Single replacements in a nanobody facing a DUF861 domain-containing protein

The target is a DUF861 domain-containing protein from a Methylococcales bacterium, and the binder is a nanobody; both are numbered sequentially along the chain shown.

Target sequence: MSKITIEHNPSEERLNELGVSSWEIWEKEISKFPIDFDETECAYVLDGEILVTPKGEEPVRIVAGDLVSFHAGLDSQWEVVKPLRKHYSYAFPNGI

Starting nanobody sequence: QVQLVESGGGLVQPGGSLRLSCAASGIDFSKNGMGWYRQAPGKQRELVARSDAGGIAGYADSVKGRFTISRDNDKSTVYLQMNSLKPEDTAVYYCNIKWHGRGDGGPENSWGQGTQVTVSS

This is the structural model for those sequences.
């Protein structure tokens, strides 16, 4: 069962309906680190590129324009390949 | 240092209402989402409601239509309005911030001390 759901390049109308522009912003430099999600995070990548590797699975590439759900229970290794800027929200406990 | 202080808990009869408050300090409140969790004796802590920084809210199914989360950025305070309370809502209610820290790794949690809500006749 996939713990990462990606919608590539959603329309501006869809982003507006979700309220993405008012979600928090996080920035991260090129780096590697683990993230374990005890709750679902929804994110929209404004700039950058990351590889997210769920424990025991293949890496997933995420780039600017991706609307992503990191579902609760995901234990992952992150690699920021290009400096990241993303919106994120925990207001969607089941994802979007 | 992030500090969260809950208040507003108490004893109430079934069908009653309470409003919880959580004052935050040591963080830029306007840029962070806030949440309410609860833990009944012998049970795991569970999500009740979350509000992102822009005020978009999500709720656990068990409280939808009865509880409302809101925020006041000027007071750095998040609220939980609890209506139509039931005995199964009895728990310690905790305020939470999930935020991305500055070090390596992902989101960090900051928790308050909790406030007791007891719903009993």
């Amino acid at each position: 069962m996939s713990k990462i759901t990606i919608e590539h390049n959603p329309s501006e109308e869809r982003l507006n309906e979700l309220g993405v522009s008012s979600w928090e912003i996080w920035e991260k430099e090129i780096s590697k680190f683990p993230i374990d999600f005890d709750e679902t995070e929804c994110a929209y990548v404004l700039d950058g590129e990351i590889l997210v590797t769920p424990k025991g699975e293949e890496p997933v590439r995420i780039v600017a324009g991706d609307l992503v759900s990191f579902h609760a229970g995901l234990d992952s290794q992150w690699e920021v390949v290009k400096p990241l800027r993303k919106h994120y929200s925990y207001a969607f406990p089941n994802g979007i | 240092q992030v500090q969260l202080v809950e208040s507003g808990g108490g004893l109430v009869q079934p069908g009653g209402s309470l409003r919880l408050s959580c004052a935050a300090s040591g963080i830029d409140f306007s840029k962070n989402g806030m949440g309410w969790y609860r833990q009944a004796p012998g049970k795991q802590r569970e999500l009740v409601a979350r509000s992102d920084a822009g005020g978009i809210a999500g709720y656990a199914d068990s409280v939808k239509g009865r509880f409302t989360i809101s925020r006041d950025n000027d007071k750095s305070t998040v609220y939980l309005q609890m209506n139509s309370l039931k005995p199964e809502d009895t728990a310690v209610y905790y305020c939470n911030i999930k935020w991305h820290g500055r070090g390596d790794g992902g989101p960090e949690n900051s928790w308050g001390q909790g406030t007791q809500v007891t719903v009993s006749s």

Everything below is computed, structures and outcomes alike: a prediction model's judgement of the interface, not a laboratory measurement, settles whether a replacement helps or harms.

The first round tries Ala57Phe, in the second binding loop (CDR2) of the nanobody, and the replacement is predicted to be damaging. In the parent, Ala57 sits at the edge of the contact area, just grazing the target's Ala91. With phenylalanine there, the model no longer settles on a trustworthy placement, so the new contacts cannot be read. A likely reason is size: a large aromatic ring has to fit where a methyl group sat. The starting design remains the parent.

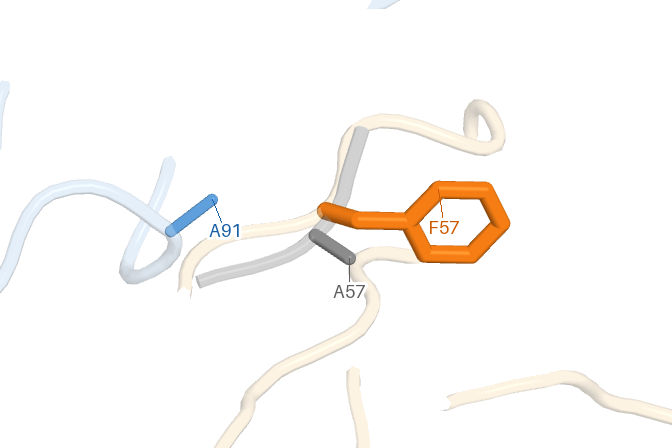
Close-up of Ala57Phe, with the old side chain in gray, the new one in orange and the target's Ala91 in blue. Each close-up shows one of several predicted models, with close polar atoms joined by dashes; a bond that most other predictions lack is treated as absent in the text.

The next round makes the replacement His100Asn in the third binding loop (CDR3), and the result is a poorer predicted binder. His100 of the parent packs against the target's Trp26, Lys86 and Tyr88 and hydrogen-bonds to Glu41. Asparagine is polar too, but it is smaller and has no aromatic ring, which probably leaves less to pack against Trp26 and Tyr88. The model finds no dependable arrangement for this variant, and the parent is unchanged.

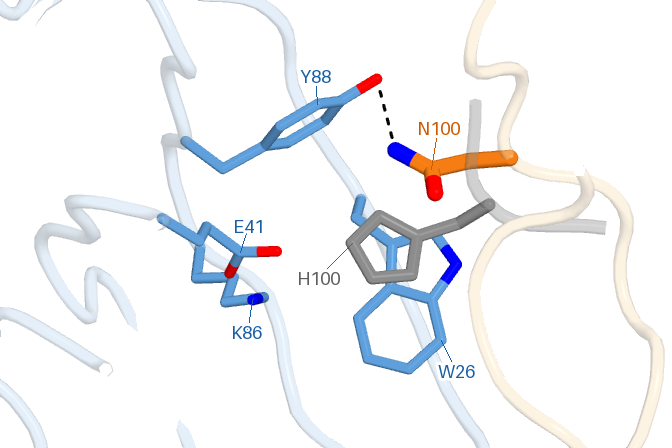
Close-up of His100Asn with the target's Trp26, Glu41, Lys86 and Tyr88.

Gly103Arg, also in CDR3, comes next, and it is predicted to be tolerated, with no real change in either direction. In the parent, the backbone of Gly103 hydrogen-bonds to the target's Lys28. Arg103 keeps that same bond, which depends on the binder's backbone and not on its side chain. This probably explains why so large a change in side chain matters so little. Since it brings no gain, the replacement is not carried forward.

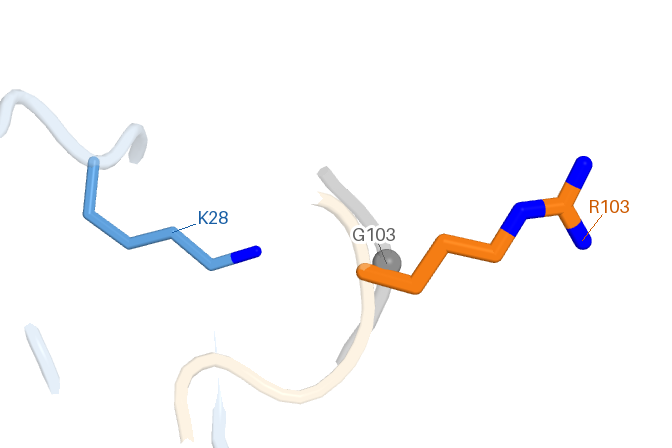
Close-up of Gly103Arg with the target's Lys28.

In CDR1, the first binding loop, Lys31Arg leaves the modelled interaction about as strong as before. Lys31 only brushes the target's Glu24, and Arg31 does the same. Both side chains are long and positively charged, so a near-neutral result is unsurprising. Elsewhere, the binder's Asp52 now packs against the target's Trp23, with no visible benefit overall. The parent stays as it was.

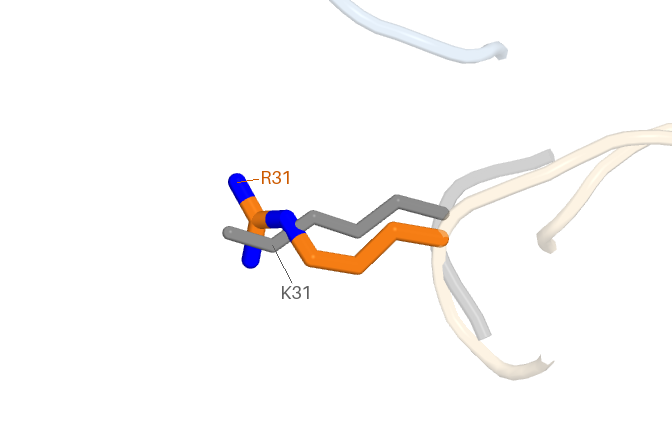
Close-up of Lys31Arg, with no target residue near enough to be drawn.

The following round returns to CDR3 with Lys98Tyr, and the modelled interaction gets weaker. Lys98 is one of the parent's clearest charged contacts: it forms a salt bridge with the target's Asp38 and Glu39, and it also packs on Glu39 and Tyr90. Tyrosine could still offer a surface to Tyr90, but it carries no positive charge to answer the two acids, and that loss is the probable cause. No reliable pose emerges for the variant, and Lys98 stays.

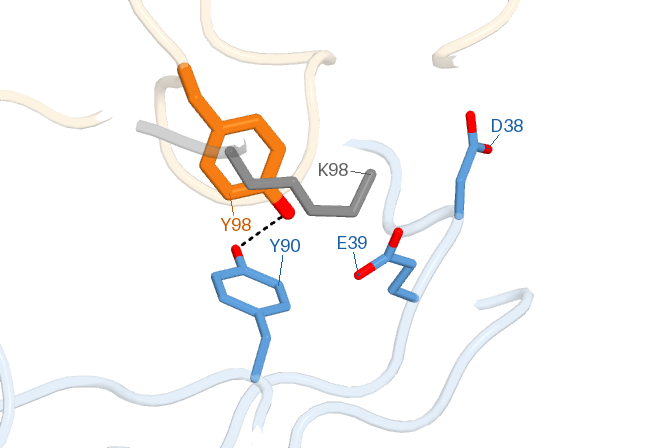
Close-up of Lys98Tyr with the target's Asp38, Glu39 and Tyr90.

Gly105Leu, a little further along CDR3, is predicted to be damaging. Gly105 lies close to the target's Trp26, Phe33, Pro34 and Ile35, though it makes only glancing contact with them. Those neighbours are largely hydrophobic, so leucine might look like a natural partner. Even so, the model cannot place the variant with confidence. Perhaps there is simply too little room for a side chain of that size. The parent is kept.

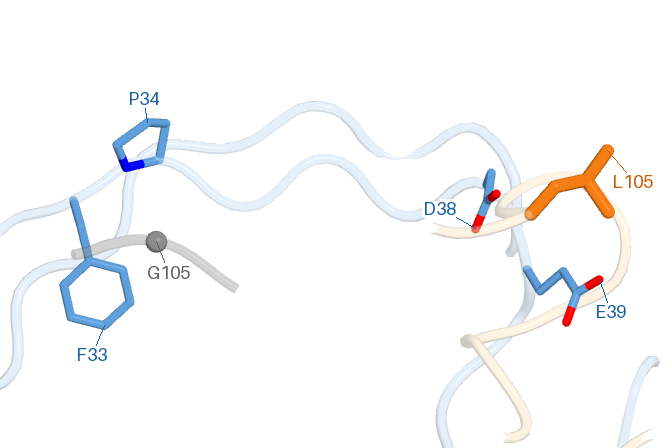
Close-up of Gly105Leu, the variant laid onto the earlier design's pose, with the target's Phe33, Pro34, Asp38 and Glu39.

Now CDR2 again, with Asp52Thr: this is a far better predicted binder, and it becomes the new parent. Asp52 only skims the target's Trp23, Glu24, Ser89 and Ala91. Thr52 does more, hydrogen-bonding to Ser22 and packing on Trp23. Its neighbours in the binder gain as well: Arg50 now packs on Ala91, and the backbone of Ala53 hydrogen-bonds with the backbone of Ser22. One plausible reason is charge, since aspartate places a negative group near the target's negative Glu24 and threonine does not. Every later round carries Thr52.

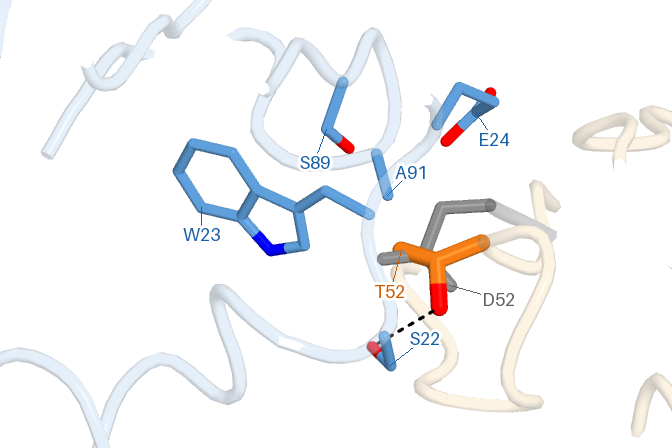
Close-up of Asp52Thr with the target's Ser22, Trp23, Glu24, Ser89 and Ala91.

With Thr52 in place, Gly105 is tested a second time, as Gly105Asp, and the variant is a far poorer predicted binder. Gly105 has no steady contact with the target in this parent, so no particular interaction is being removed. Aspartate is smaller than leucine and charged where leucine is greasy, yet both fail here. What they share is a side chain that glycine lacks, so crowding is again the simplest inference. The contacts themselves do not settle the matter, because the model has no firm pose for the variant. Glycine stays.

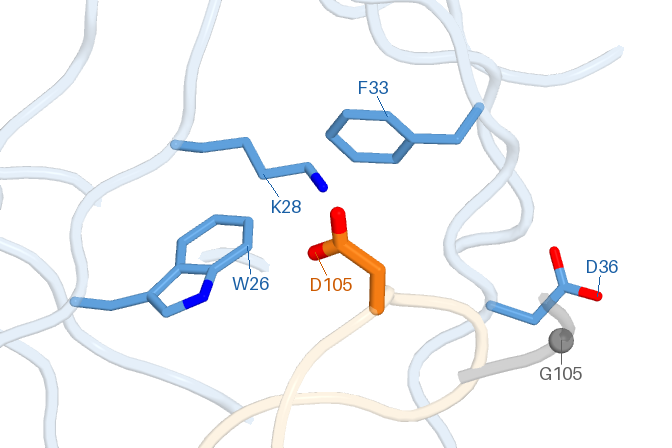
Close-up of Gly105Asp, the variant laid onto the earlier design's pose, with the target's Trp26, Lys28, Phe33 and Asp36.

Asn32Lys, in CDR1, is predicted to make next to no difference. Asn32 hardly meets the target's Glu24, whereas Lys32 packs on it and forms a salt bridge, as opposite charges should. The rest of the interface shifts, however. Gly54 gains a backbone hydrogen bond to Ser22, and Ile56 packs on Leu18 and Phe92, but Thr52 and Ala53 both lose their hydrogen bonds with Ser22, and Ala53 no longer packs on Glu24. The gains and losses probably offset one another. The parent does not change.

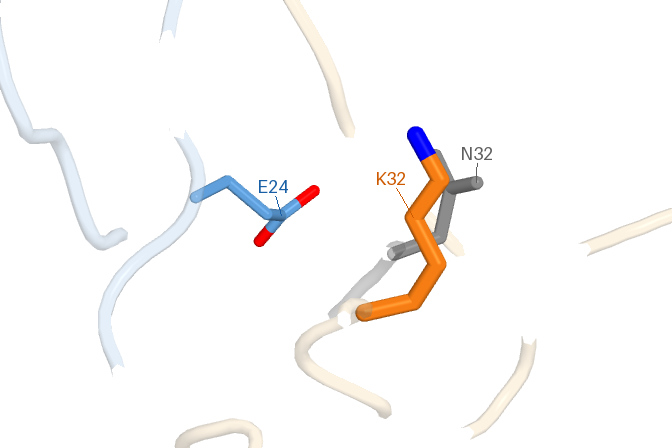
Close-up of Asn32Lys with the target's Glu24.

Ala53Asn, in CDR2, is predicted to be severely damaging. In the parent, the backbone of Ala53 bonds with the backbone of the target's Ser22, while its small side chain packs on Glu24. Asn53 still reaches Ser22, but now its side chain bonds to the Ser22 backbone and packs on that residue. The backbone pairing and the contact with Glu24 are gone, and so is the hydrogen bond from Thr52 to Ser22. It seems that the bulkier, more polar side chain disturbs an arrangement that suits alanine. Ala53 is retained.

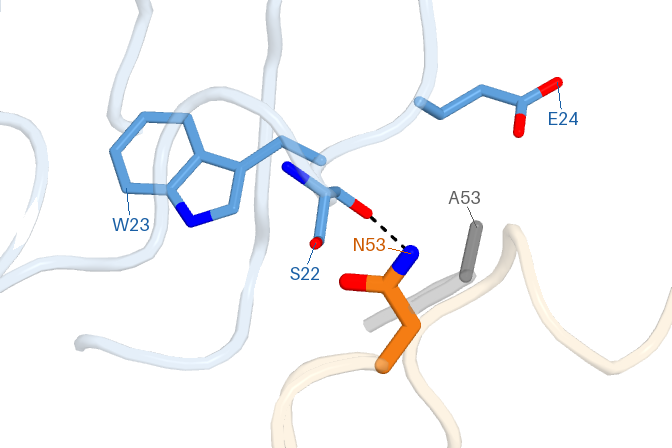
Close-up of Ala53Asn with the target's Ser22, Trp23 and Glu24.

One residue along, Gly54Thr makes the modelled interaction much weaker. Gly54 contributes through its backbone, which hydrogen-bonds with the backbone of the target's Ser22. Threonine has a backbone too, but it adds a branched side chain, and this may crowd the close approach. No confident placement is found for the variant, so that remains an inference. The parent keeps its glycine.

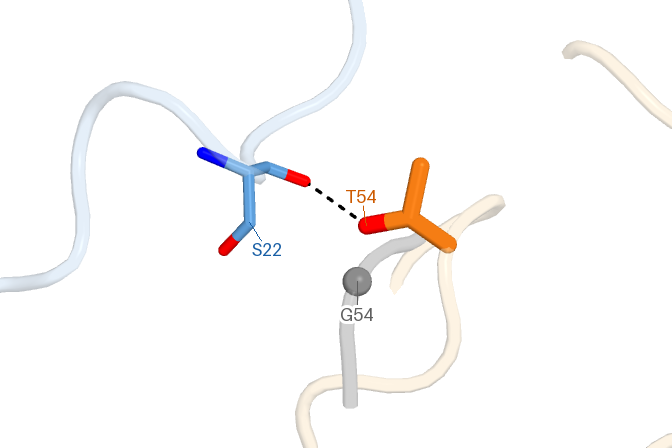
Close-up of Gly54Thr with the target's Ser22.

Arg50Phe, at the start of CDR2, is also a much poorer predicted binder. Arg50 packs on the target's Tyr90 and Ala91. Phenylalanine could in principle pack on a tyrosine, so the listed contacts do not explain the size of the drop. The replacement does remove a positive charge and a long, flexible side chain, and either loss might matter. The model offers no solid pose to decide between them. Arg50 stays in the parent.

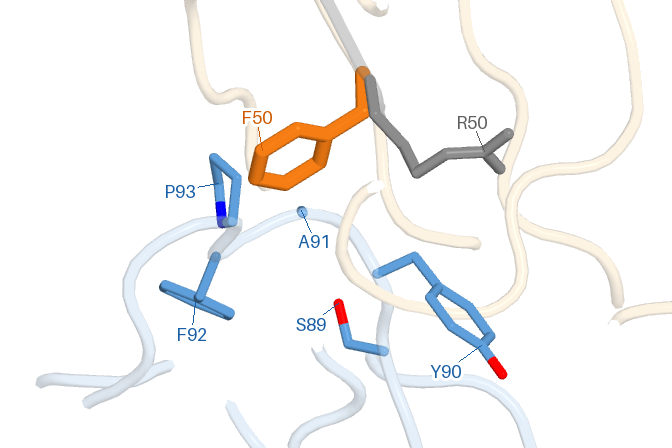
Close-up of Arg50Phe, the variant laid onto the earlier design's pose, with the target's Ser89, Tyr90, Ala91, Phe92 and Pro93.

Position 52 comes up again with Thr52Lys, which is predicted to be heavily damaging. Thr52 hydrogen-bonds to the target's Ser22 and packs on Trp23. Lysine is positively charged, so it might have been expected to suit nearby Glu24, but the model finds no dependable pose for it. Its length is the likelier problem, in a spot where the compact threonine fits. Taken with the earlier aspartate, this suggests that a small, uncharged polar side chain is preferred. Thr52 is kept.

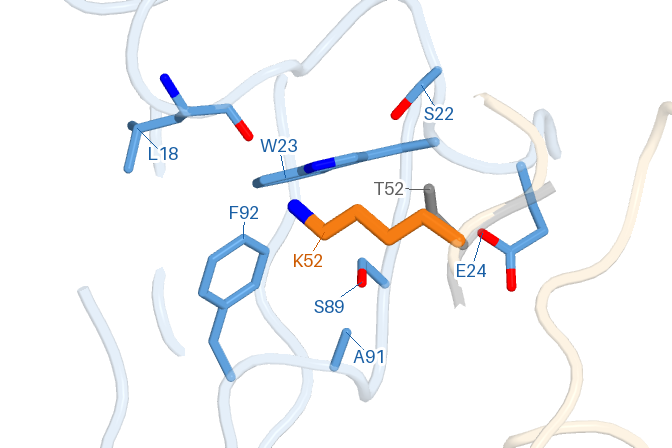
Close-up of Thr52Lys, the variant laid onto the earlier design's pose, with the target's Leu18, Ser22, Trp23, Glu24, Ser89, Ala91 and Phe92.

Pro107Ile, near the end of CDR3, is a better predicted binder and becomes the parent. The proline packs on the target's Phe37 and Tyr90. Isoleucine keeps Phe37, gives up Tyr90 and picks up Ile35. A plausible reading is that its larger hydrophobic side chain suits these two greasy residues. From here on, the parent carries both Thr52 and Ile107.

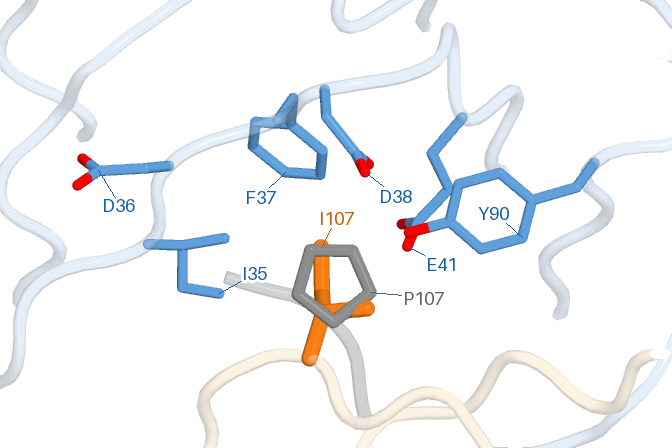
Close-up of Pro107Ile with the target's Ile35, Asp36, Phe37, Asp38, Glu41 and Tyr90.

His100 is then revisited with His100Tyr, which is predicted to be tolerated, the outcome being level with the parent. Tyr100 reproduces the histidine's contacts: packing on the target's Trp26, Glu41, Lys86 and Tyr88, and hydrogen bonds to Glu41 and Lys86. Both side chains are aromatic and can hydrogen-bond, which fits the even result and contrasts with the earlier asparagine. There are small losses nearby, as Lys98 stops packing on Glu39 and Ile107 stops packing on Ile35. The parent keeps His100.

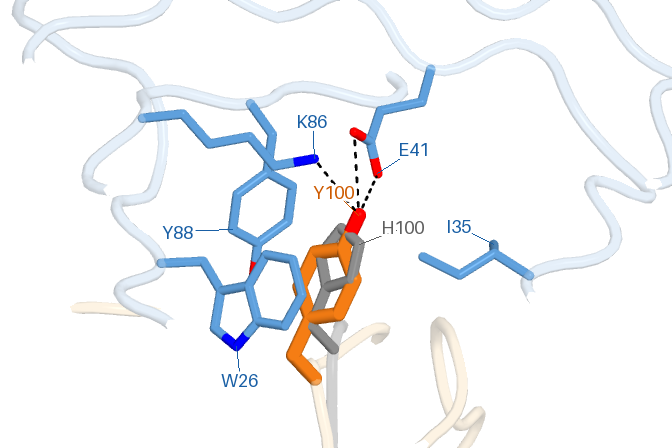
Close-up of His100Tyr with the target's Trp26, Ile35, Glu41, Lys86 and Tyr88.

Ile107Gly is predicted to be strongly damaging. Ile107 packs on the target's Ile35 and Phe37, and glycine has no side chain to do so. Across the three residues tried here, the predictions improve as hydrophobic bulk increases, from glycine through proline to isoleucine. The model is unsure how the glycine variant would sit, but loss of greasy contact is the natural inference. Ile107 remains.

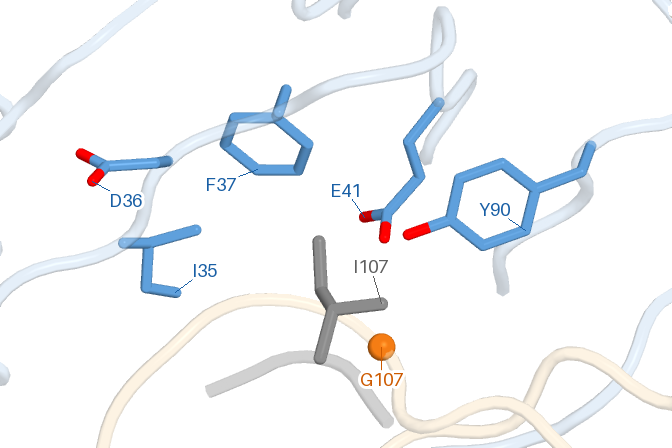
Close-up of Ile107Gly with the target's Ile35, Asp36, Phe37, Glu41 and Tyr90.

The last round is Ile56Val, in CDR2, and it leaves the prediction essentially where it was. Ile56 lightly touches the target's Leu18, Gly19 and Ser22, while Val56 packs on Ser22. The two side chains are both branched and hydrophobic and differ little in size, so a neutral result makes sense. The replacement is not adopted.

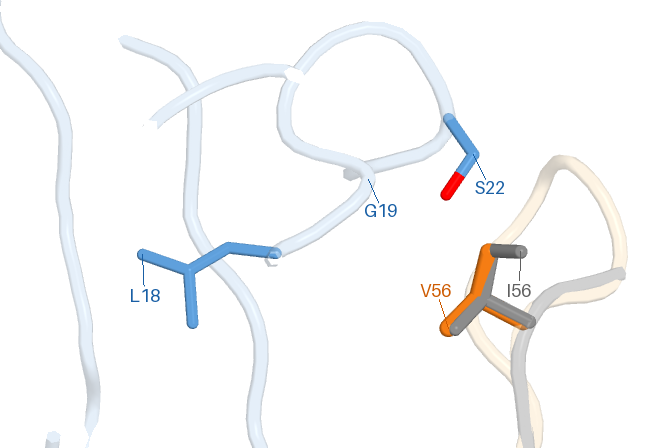
Close-up of Ile56Val with the target's Leu18, Gly19 and Ser22.

The best design is therefore the starting nanobody with Asp52Thr + Pro107Ile, predicted to be far better than the start.

Final nanobody sequence: QVQLVESGGGLVQPGGSLRLSCAASGIDFSKNGMGWYRQAPGKQRELVARSTAGGIAGYADSVKGRFTISRDNDKSTVYLQMNSLKPEDTAVYYCNIKWHGRGDGGIENSWGQGTQVTVSS

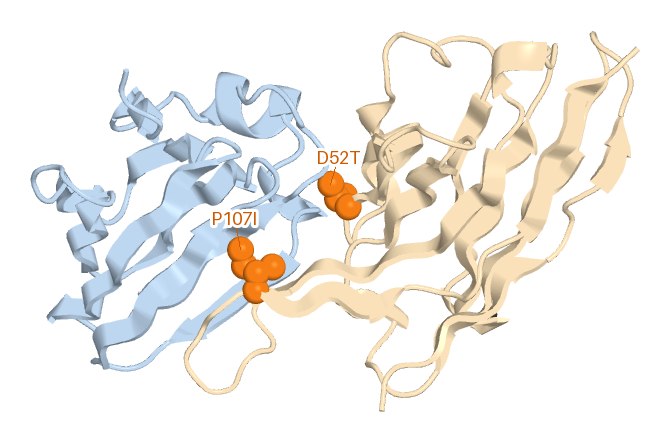
The whole final complex, with the target in pale blue, the binder in pale orange and the side chains that differ from the start as orange spheres.

What does this target want from a binder? In CDR2, the predictions favor a close fit against the target's Ser22, Trp23 and Glu24. Position 52 does best with threonine, small, polar and uncharged; aspartate and lysine both fare much worse. Next to it, Ala53 and Gly54 meet Ser22 through their backbones, and the one larger residue tried at each is harmful, so small residues look safest. Arg50, packed on Tyr90 and Ala91, is also best left alone, though the reason is less clear. Position 57 did not accept a bulky ring.

In CDR3, position 98 appears to need a positive charge to face the target's Asp38 and Glu39. Position 100 favors an aromatic side chain that can also hydrogen-bond, among Trp26, Glu41, Lys86 and Tyr88; histidine and tyrosine serve about equally. Position 107 favors a bulky hydrophobic side chain against Ile35 and Phe37. Position 105 should stay glycine, since both a greasy and a charged replacement fail.

Other places are more forgiving: positions 31, 32, 56 and 103 each took the one replacement tried there without much effect. The salt bridge gained at position 32 is a useful caution, because a new contact does not help if it unsettles good ones nearby. Gly33, Tyr37, Leu47 and Asp104 also touch the target in the final model, but none was varied, so their importance remains untested.